The target was a DUF1292 domain-containing protein from Lachnospiraceae.

Target sequence: MTLIELQKRLSTENHIIGSLQVECGKRTEVPDIIGIYEENGVFYVYDTNDRGGVVILDEGAEEEMTEALYRRVLKVEKRYLKKRNNI

Starting antibody Fv, with its heavy chain (HC) and light chain (LC) each numbered sequentially: VH: QVQLVQSGAEVKKPGSSVKVSCKASGGNFNVLASSWVRQAPGQGLEYLGWISLPYGLTKYNEKFKGRVTITADKSTSTAYMELSSLRSEDTAVYYCARLILYGTRILRASRYWGQGTMVTVSS VL: DVVMTQSPLSLPVTLGQPASISCRSSQSLLDSDEDTQLYWFQQRPGQSPRRLIYKASNRASGVPDRFSGSGSGTDFTLKISRVEAEDVGVYYCMQAIQAPLTFGQGTKLEIK

Here is the predicted structure of the unmutated complex.
């Protein structure tokens, strides 16, 4: 999928991922971000763990990296829902 | 897209050294690792080692540790692999490829490979 | 070192027919993020290796959908649903769970 399609899909699907925010199209050092951005014709998936540093998680073409980010959001949601108490 | 362009073929005598370059274009060279793999004629792939620029680390396959040196020049986006004390068994195509690391942990092997550099060691 | 074992080492296939390549690792390739660090590469004659499948089952961008990867733990399979002439080459599995990275011996796919 394209970056625009990814952003639209995430905005409509209402994933429950706690304080984590998804950044489509921009590299940032703001804490609690998982994101995707383009630099010099290459797409990067990253996060900004609780220390605010940028960790590159993957690199590649737009189609592959948008899918990689989406799958990671789903993985985070699964973990969050599993940890959220069953009260 | 990332392109990895390697230096040209070399013919070397036994006992000498070779230094192969791998220039990256596209993306960001300084945020990932550069790795090296070789393939002797008619043989499979064999890993030599890597250099990680974000973490300032090198790691070598112990089979080659005494003879392999991997370096990089951030200003030219170029990685280098030097193999010393060459033997006829070192005749191979040498490839650079990108890795994604977290510290020393491999998160992912990247899709980007160089075109290969033939190194022939003959008397 | 993690030992990677491929079979078969030679695979003649009739054009349009399916092909299947097996890869087995000497230890689990599942990492702490629940990702399986198994990769498939294609090397066409005279070319550098090309990544086909990453993390056991994910097709790389630009790879035709006739290629698929499956398996977990220590047993993995690459399948080609309908072999085409352009699929001739050597296929390698590779583990990235730990250094040094290691490859299977390769499977040479040929058209009968």
């Amino acid at each position: 999928m394209t970056l625009i399609e990814l952003q639209k899909r995430l905005s409509t699907e209402n994933h429950i991922i706690g304080s984590l925010q998804v950044e489509c199209g921009k590299r940032t050092e703001v804490p609690d971000i998982i994101g995707i951005y383009e630099e010099n014709g290459v797409f990067y998936v990253y996060d900004t763990n609780d220390r605010g540093g940028v960790v590159i998680l993957d690199e590649g073409a737009e189609e592959e990296m948008t899918e990689a980010l989406y799958r990671r959001v789903l993985k985070v949601e699964k973990r969050y829902l599993k940890k959220r108490n069953n009260i | 897209q990332v392109q990895l362009v390697q230096s040209g073929a070399e013919v070397k005598k036994p006992g000498s050294s070779v230094k192969v370059s791998c220039k990256a274009s596209g993306g960001n060279f300084n945020v990932l690792a550069s790795s090296w793999v070789r393939q002797a004629p008619g043989q499979g792939l064999e890993y030599l080692g890597w250099i990680s620029l974000p973490y300032g680390l090198t790691k070598y396959n112990e089979k080659f540790k005494g003879r392999v040196t991997i370096t990089a020049d951030k200003s030219t986006s170029t990685a280098y692999m030097e193999l010393s004390s060459l033997r006829s068994e070192d005749t191979a195509v040498y490839y650079c490829a990108r890795l994604i690391l977290y510290g020393t942990r491999i998160l992912r092997a990247s899709r980007y490979w160089g075109q290969g550099t033939m190194v022939t060691v003959s008397s | 070192d993690v030992v990677m074992t491929q079979s078969p080492l030679s695979l003649p296939v009739t054009l349009g027919q399916p092909a299947s390549i097996s890869c087995r690792s000497s230890q689990s390739l599942l990492d702490s993020d629940e990702d399986t660090q198994l990769y498939w590469f294609q090397q066409r004659p005279g070319q550098s290796p090309r990544r086909l499948i990453y993390k056991a089952s994910n097709r790389a961008s630009g790879v035709p959908d006739r290629f698929s990867g499956s398996g977990s733990g220590t047993d993995f399979t690459l399948k080609i649903s309908r072999v085409e002439a352009e699929d001739v080459g050597v296929y390698y599995c590779m583990q990235a769970i730990q250094a040094p990275l290691t490859f299977g011996q390769g499977t040479k796919l040929e058209i009968k």

All structures, and all verdicts on whether binding rose, fell or held, were computed rather than measured.

The first mutant carried HC R108V in CDR-H3, where the arginine had rested against target D58 and formed salt bridges with target D58 and E64. Predicted affinity increased, and the mutant became the incumbent. Valine gave up the bridges but still touched D58, while LC E34 gained a salt bridge to target R79 and LC N58 settled against target R71. A compact side chain may have let the Fv seat better, even beside acidic residues.

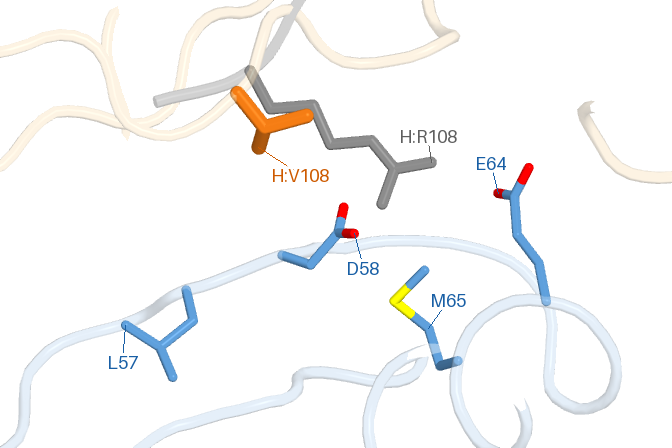
HC R108V near target D58 and E64, with the old side chain gray, the new one orange and target residues blue. Throughout, dashed lines are the polar contacts of just the one model drawn; the description keeps to bonds found in a majority of the models.

The next mutant combined HC S110K in CDR-H3 with LC D33Q and D35W in CDR-L1. The serine had hydrogen-bonded to target E59, LC D33 had made backbone hydrogen bonds with target K75 and R79, and LC D35 had paired with target K75. The predicted effect was strongly negative, so the incumbent stayed. No binding mode could be modelled reliably. Removing acids from a basic patch and crowding a small polar site were both plausible causes.

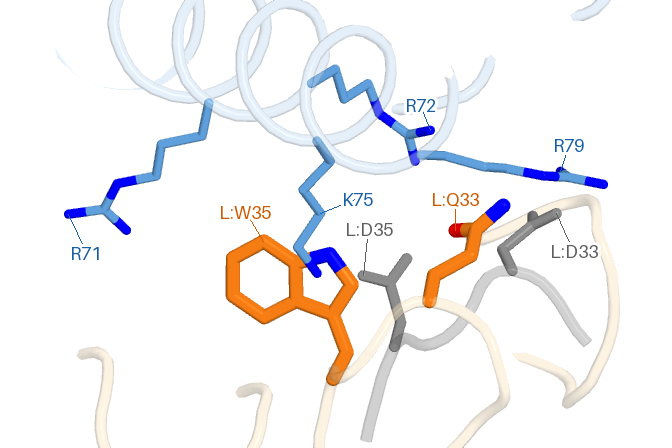
LC D33Q and D35W beside target R71, R72, K75 and R79.

HC Y112N replaced a CDR-H3 tyrosine that lay against target E59 and G60. It was predicted to impair binding severely and was dropped. The mutant could not be placed on the target with confidence, suggesting that the broad ring provided support that a short amide could not.

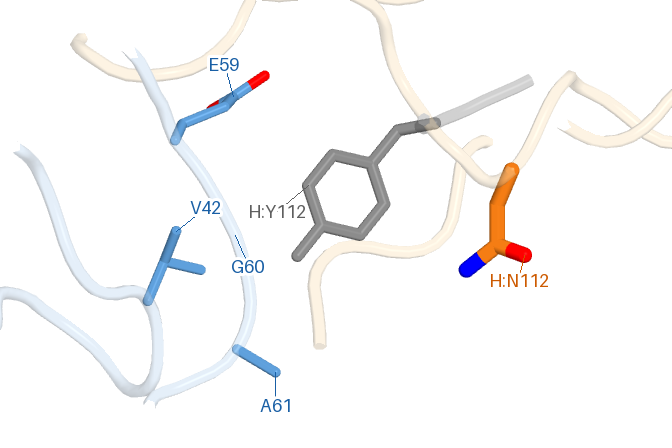
HC Y112N, overlaid on the incumbent's pose, near target E59 and G60.

LC A60S altered a CDR-L2 residue that only grazed target E64. Predicted affinity rose, and the serine was carried forward. Its contact with E64 was just as marginal, so the contacts did not explain the gain.

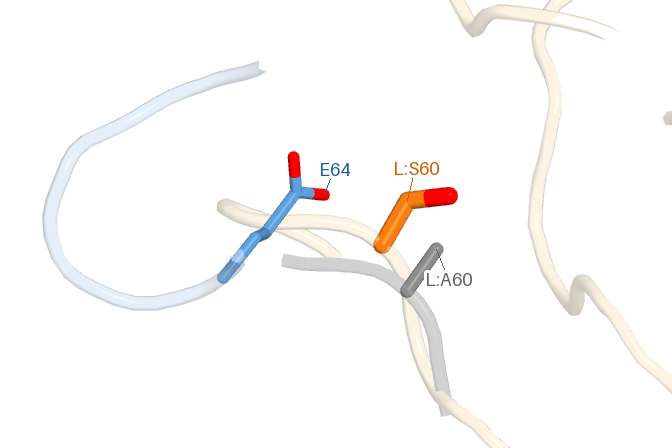
LC A60S beside target E64.

Also in CDR-L2, LC N58I replaced the asparagine resting against target R71. The mutation was predicted to improve binding and joined the incumbent. Isoleucine kept that contact, and LC D33 gained a salt bridge to target K75. Arginine has a hydrocarbon stem beneath its charged tip, which may have suited a nonpolar neighbor.

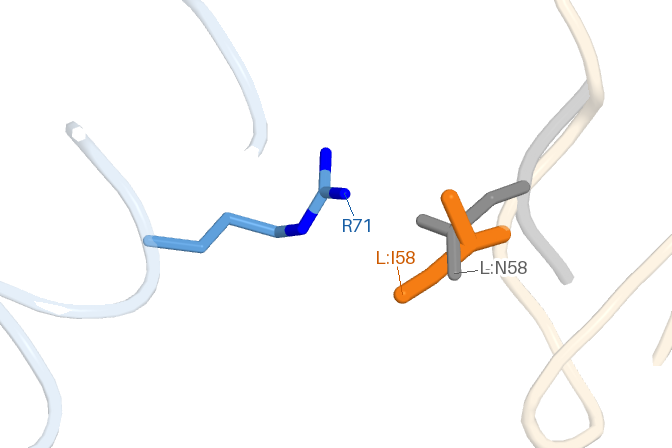
LC N58I beside target R71.

HC L32V, HC R111K and LC P100I were tried together. The CDR-H1 leucine had pressed against target E59, the CDR-H3 arginine had brushed target A61 and E64, and the CDR-L3 proline had made no lasting target contact. The predicted effect was positive, and all three were kept. Valine drew back from E59, lysine remained peripheral and isoleucine found no stable partner, while HC V31 gained contact with target Y44. CDR-H1 may have settled more comfortably, but no single mutation could be credited.

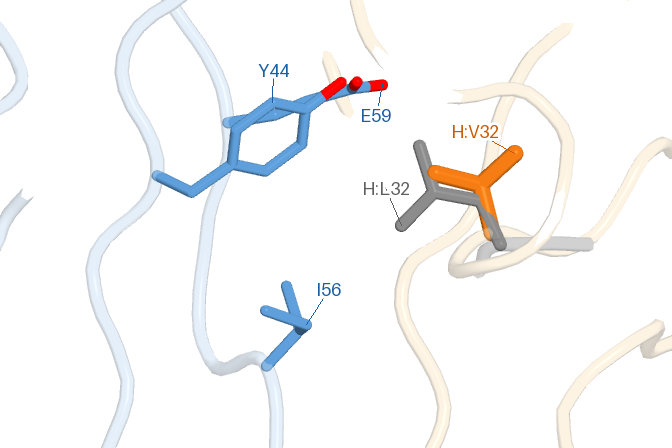
HC L32V near target Y44, I56 and E59.

HC V31I enlarged the CDR-H1 residue lying against target Y44 and I56. Predicted affinity was essentially unchanged, and the incumbent kept valine. Isoleucine touched the same pair, so this hydrophobic patch apparently accepted an extra carbon without rewarding it. Elsewhere, target E64 gained a salt bridge with HC K111 and lost its contact with LC Y54.

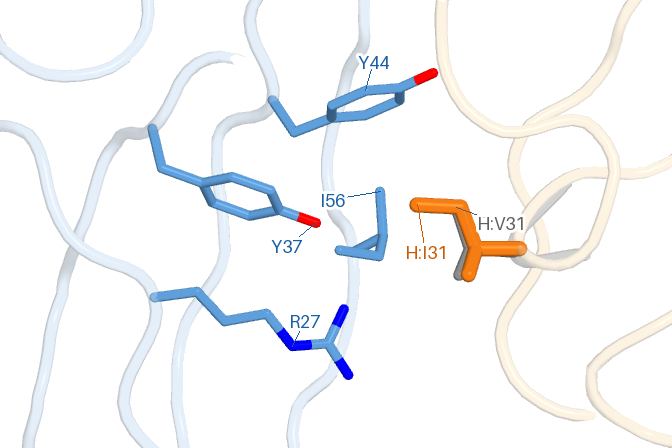
HC V31I near target Y44 and I56.

HC Y102M exchanged the CDR-H3 ring resting on target V55 for a flexible chain. The predicted effect was neutral, and tyrosine stayed. Methionine also reached V55, suggesting that this contact did not require an aromatic ring.

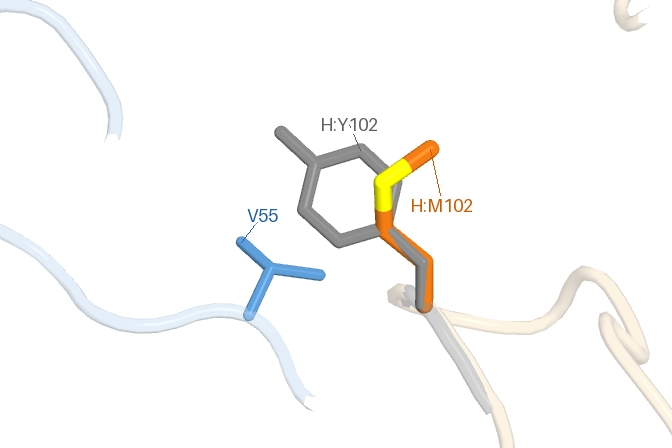
HC Y102M beside target V55.

HC V108T put a hydroxyl on the side chain touching target D58. It was predicted to preserve binding and was not adopted. Threonine kept the contact and added a hydrogen bond to the backbone of target L57, while HC K111 paired with target E64. The small, branched shape shared by valine and threonine probably mattered more than polarity.

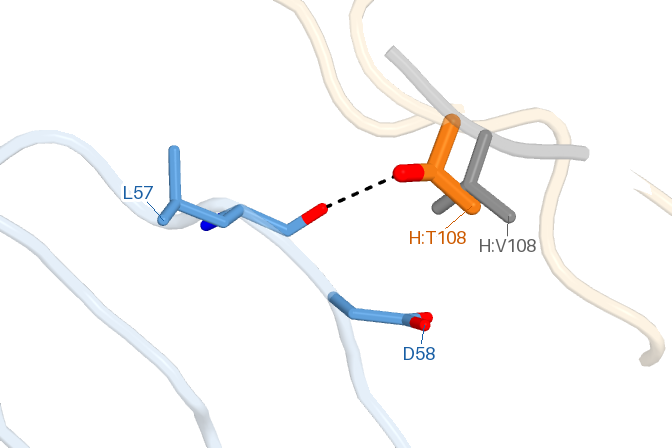
HC V108T beside target L57 and D58.

HC R98S removed the CDR-H3 arginine that formed a salt bridge with target E59. Predicted affinity decreased, and the incumbent stood. Serine made no persistent contact, and HC V2 and G27 lost their hold on target V42 and N40, respectively. New hydrogen bonds from HC K111 and Y112 to target E59, and a bridge from that lysine to target E64, did not compensate. The arginine likely helped position the heavy chain as well as pairing charges.

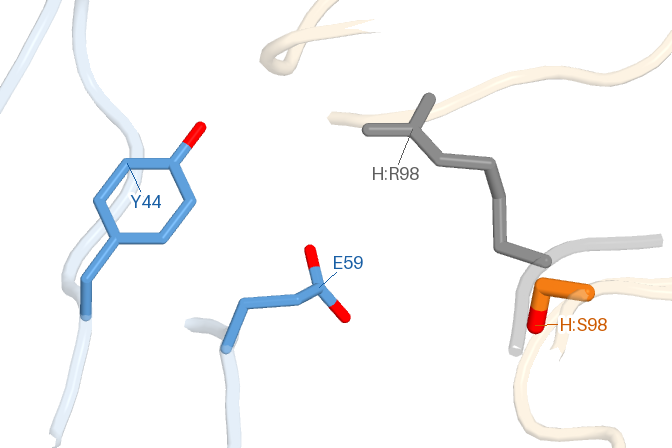
HC R98S near target Y44 and E59.

Another mutant combined HC Y102F, HC V108P and LC I58E, at positions that touched target V55, D58 and R71, respectively. Predicted affinity fell sharply, and none was kept. Phenylalanine and proline retained their partners, but glutamate hardly reached R71 despite its opposite charge. HC S110 lost target E59 and LC D33 lost its bridge to target K75, although HC R98 and K111 made new contacts around target D58 and E59. Proline may have distorted CDR-H3, or glutamate may have sacrificed useful packing; neither was tested alone.

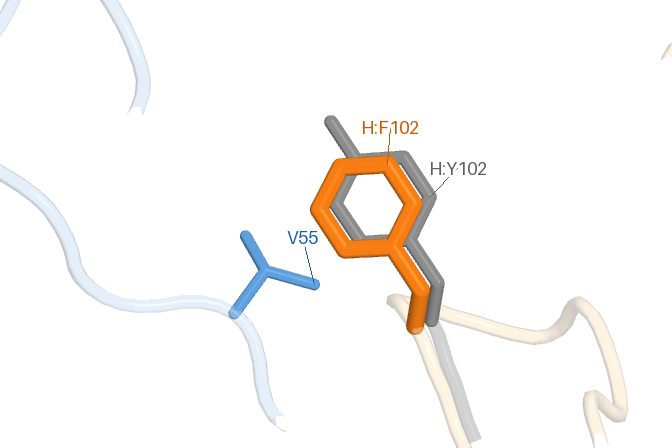
HC Y102F beside target V55.

HC Y102E placed an acid where tyrosine had met target V55. Predicted affinity held level, leaving the incumbent in place. Glutamate still touched V55, presumably through its hydrocarbon portion. HC K111 gained a bridge to target E64, while contacts of HC I100 with target D58 and LC Y54 with target E64 lapsed.

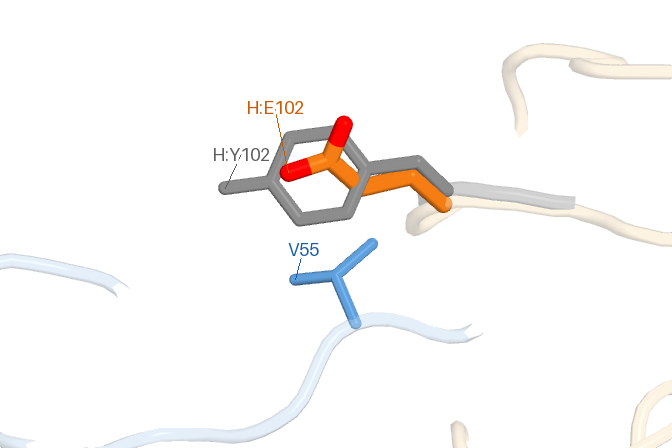
HC Y102E beside target V55.

HC Y102R gave the same neighbor of target V55 a positive charge. The predicted effect was again neutral, and tyrosine remained. Arginine touched V55 and formed a salt bridge with target D47, but LC D33 lost its bridges to target R72, K75 and R79. These shifts may have cancelled, though the simplest reading was that long side chains of any charge could serve here.

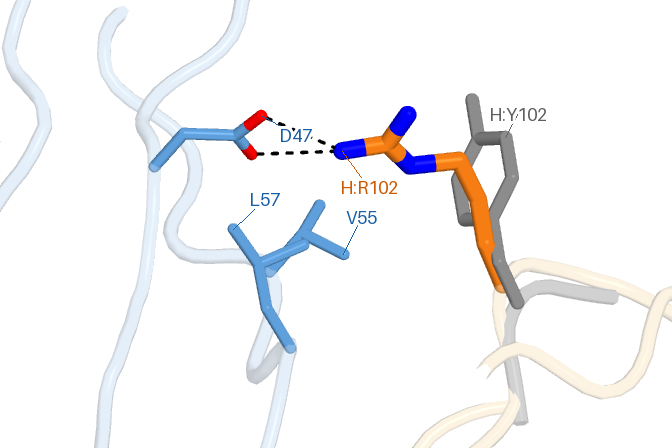
HC Y102R near target D47, V55 and L57.

HC N28H and V32Y in CDR-H1 were then combined with HC V108K. The asparagine had hydrogen-bonded to target E39 and made a backbone hydrogen bond with target Y44; HC V32 had skimmed target E59, and HC V108 had touched target D58. The set was predicted to impair binding greatly and was discarded. Histidine still bonded to E39, tyrosine bonded to E59 and lysine bridged to D58, yet HC V2 and G27 came away from target V42 and N40. The added bulk may have displaced that edge of the interface, though no one mutation could be blamed.

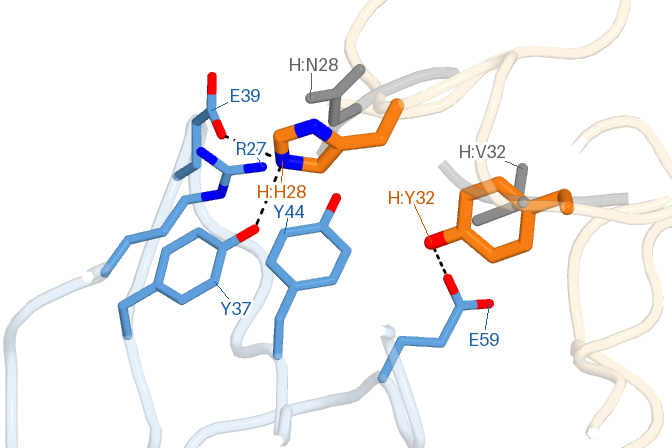
HC N28H and V32Y near target E39, Y44 and E59.

HC I100L reshaped the CDR-H3 residue spanning target I56, L57, D58 and E59. Predicted affinity was about the same, so isoleucine stayed. Leucine covered the same stretch of strand, and target E64 traded its contact with LC Y54 for a bridge to HC K111. Hydrophobic coverage seemed to matter more than where the side chain branched.

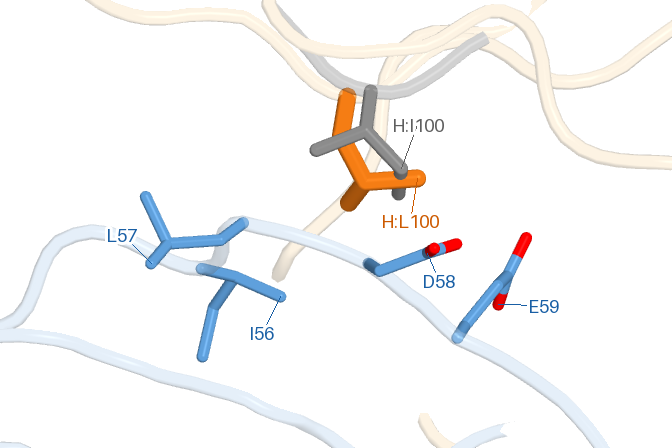
HC I100L alongside target I56, L57, D58 and E59.

LC S60G removed a side chain in slight contact with target E64. No appreciable effect was predicted, and serine was retained. Glycine remained at the margin, while target E64 left LC R51 and Y54 for HC K111. Since both serine and glycine fared better than alanine, a hydroxyl was unlikely to explain the preference.

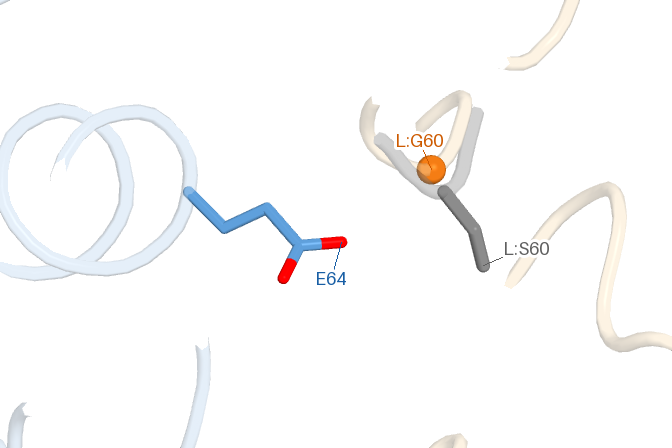
LC S60G beside target E64.

LC Y54H changed a framework tyrosine that leaned on target E64 and hydrogen-bonded to target R71. Binding was predicted to be preserved, and the incumbent was unchanged. Histidine only brushed R71, but HC K111 gained packing and a salt bridge with target E64, which may have offset the loss.

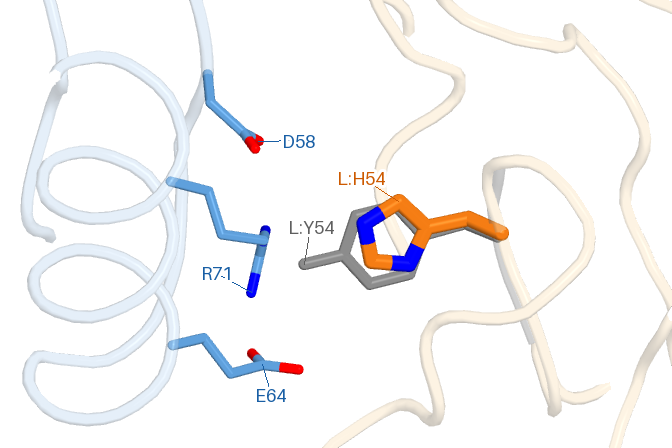
LC Y54H near target D58, E64 and R71.

The best design overall was the last incumbent, carrying HC L32V, R108V and R111K with LC N58I, A60S and P100I. Its predicted affinity was far higher than that of the starting Fv, and its interface was modelled with confidence.

Final sequence: VH: QVQLVQSGAEVKKPGSSVKVSCKASGGNFNVVASSWVRQAPGQGLEYLGWISLPYGLTKYNEKFKGRVTITADKSTSTAYMELSSLRSEDTAVYYCARLILYGTRILVASKYWGQGTMVTVSS VL: DVVMTQSPLSLPVTLGQPASISCRSSQSLLDSDEDTQLYWFQQRPGQSPRRLIYKASIRSSGVPDRFSGSGSGTDFTLKISRVEAEDVGVYYCMQAIQAILTFGQGTKLEIK

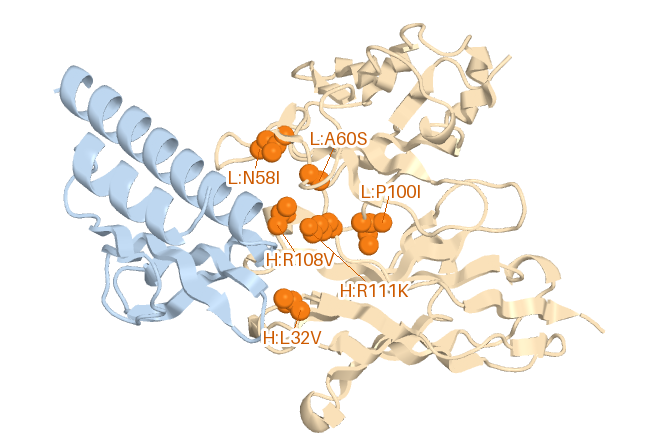
The final complex, with the target pale blue, the binder pale orange and side chains that differ from the start as orange spheres.

The predictions favored a binder whose CDR-H3 lay along the target strand from V55 to G60. That meant arginine at HC 98 to pair with target E59 and tyrosine at HC 112 to cover target E59 and G60. Isoleucine or leucine suited HC 100, a small branched residue suited HC 108, and HC 102 accepted varied long side chains. The best design also kept HC L107 on target L57, HC S110 bonded to target E59, and a branched hydrophobic residue at HC 31 against target Y44 and I56. On the light chain, the favored arrangement had isoleucine at LC 58 against target R71, serine or glycine at LC 60, and acids at LC 33 to 35 facing target R72, K75 and R79, although those acids were never tested singly.

The predictions argued against short polar replacements at HC 98 or 112 and a long basic residue at HC 108. They also disfavored combinations that stripped the CDR-L1 acids, enlarged HC 28 and 32, or paired proline at HC 108 with glutamate at LC 58. An added salt bridge or hydrogen bond was a poor guide to predicted affinity, especially when HC V2 and G27 lost their hold on target V42 and N40.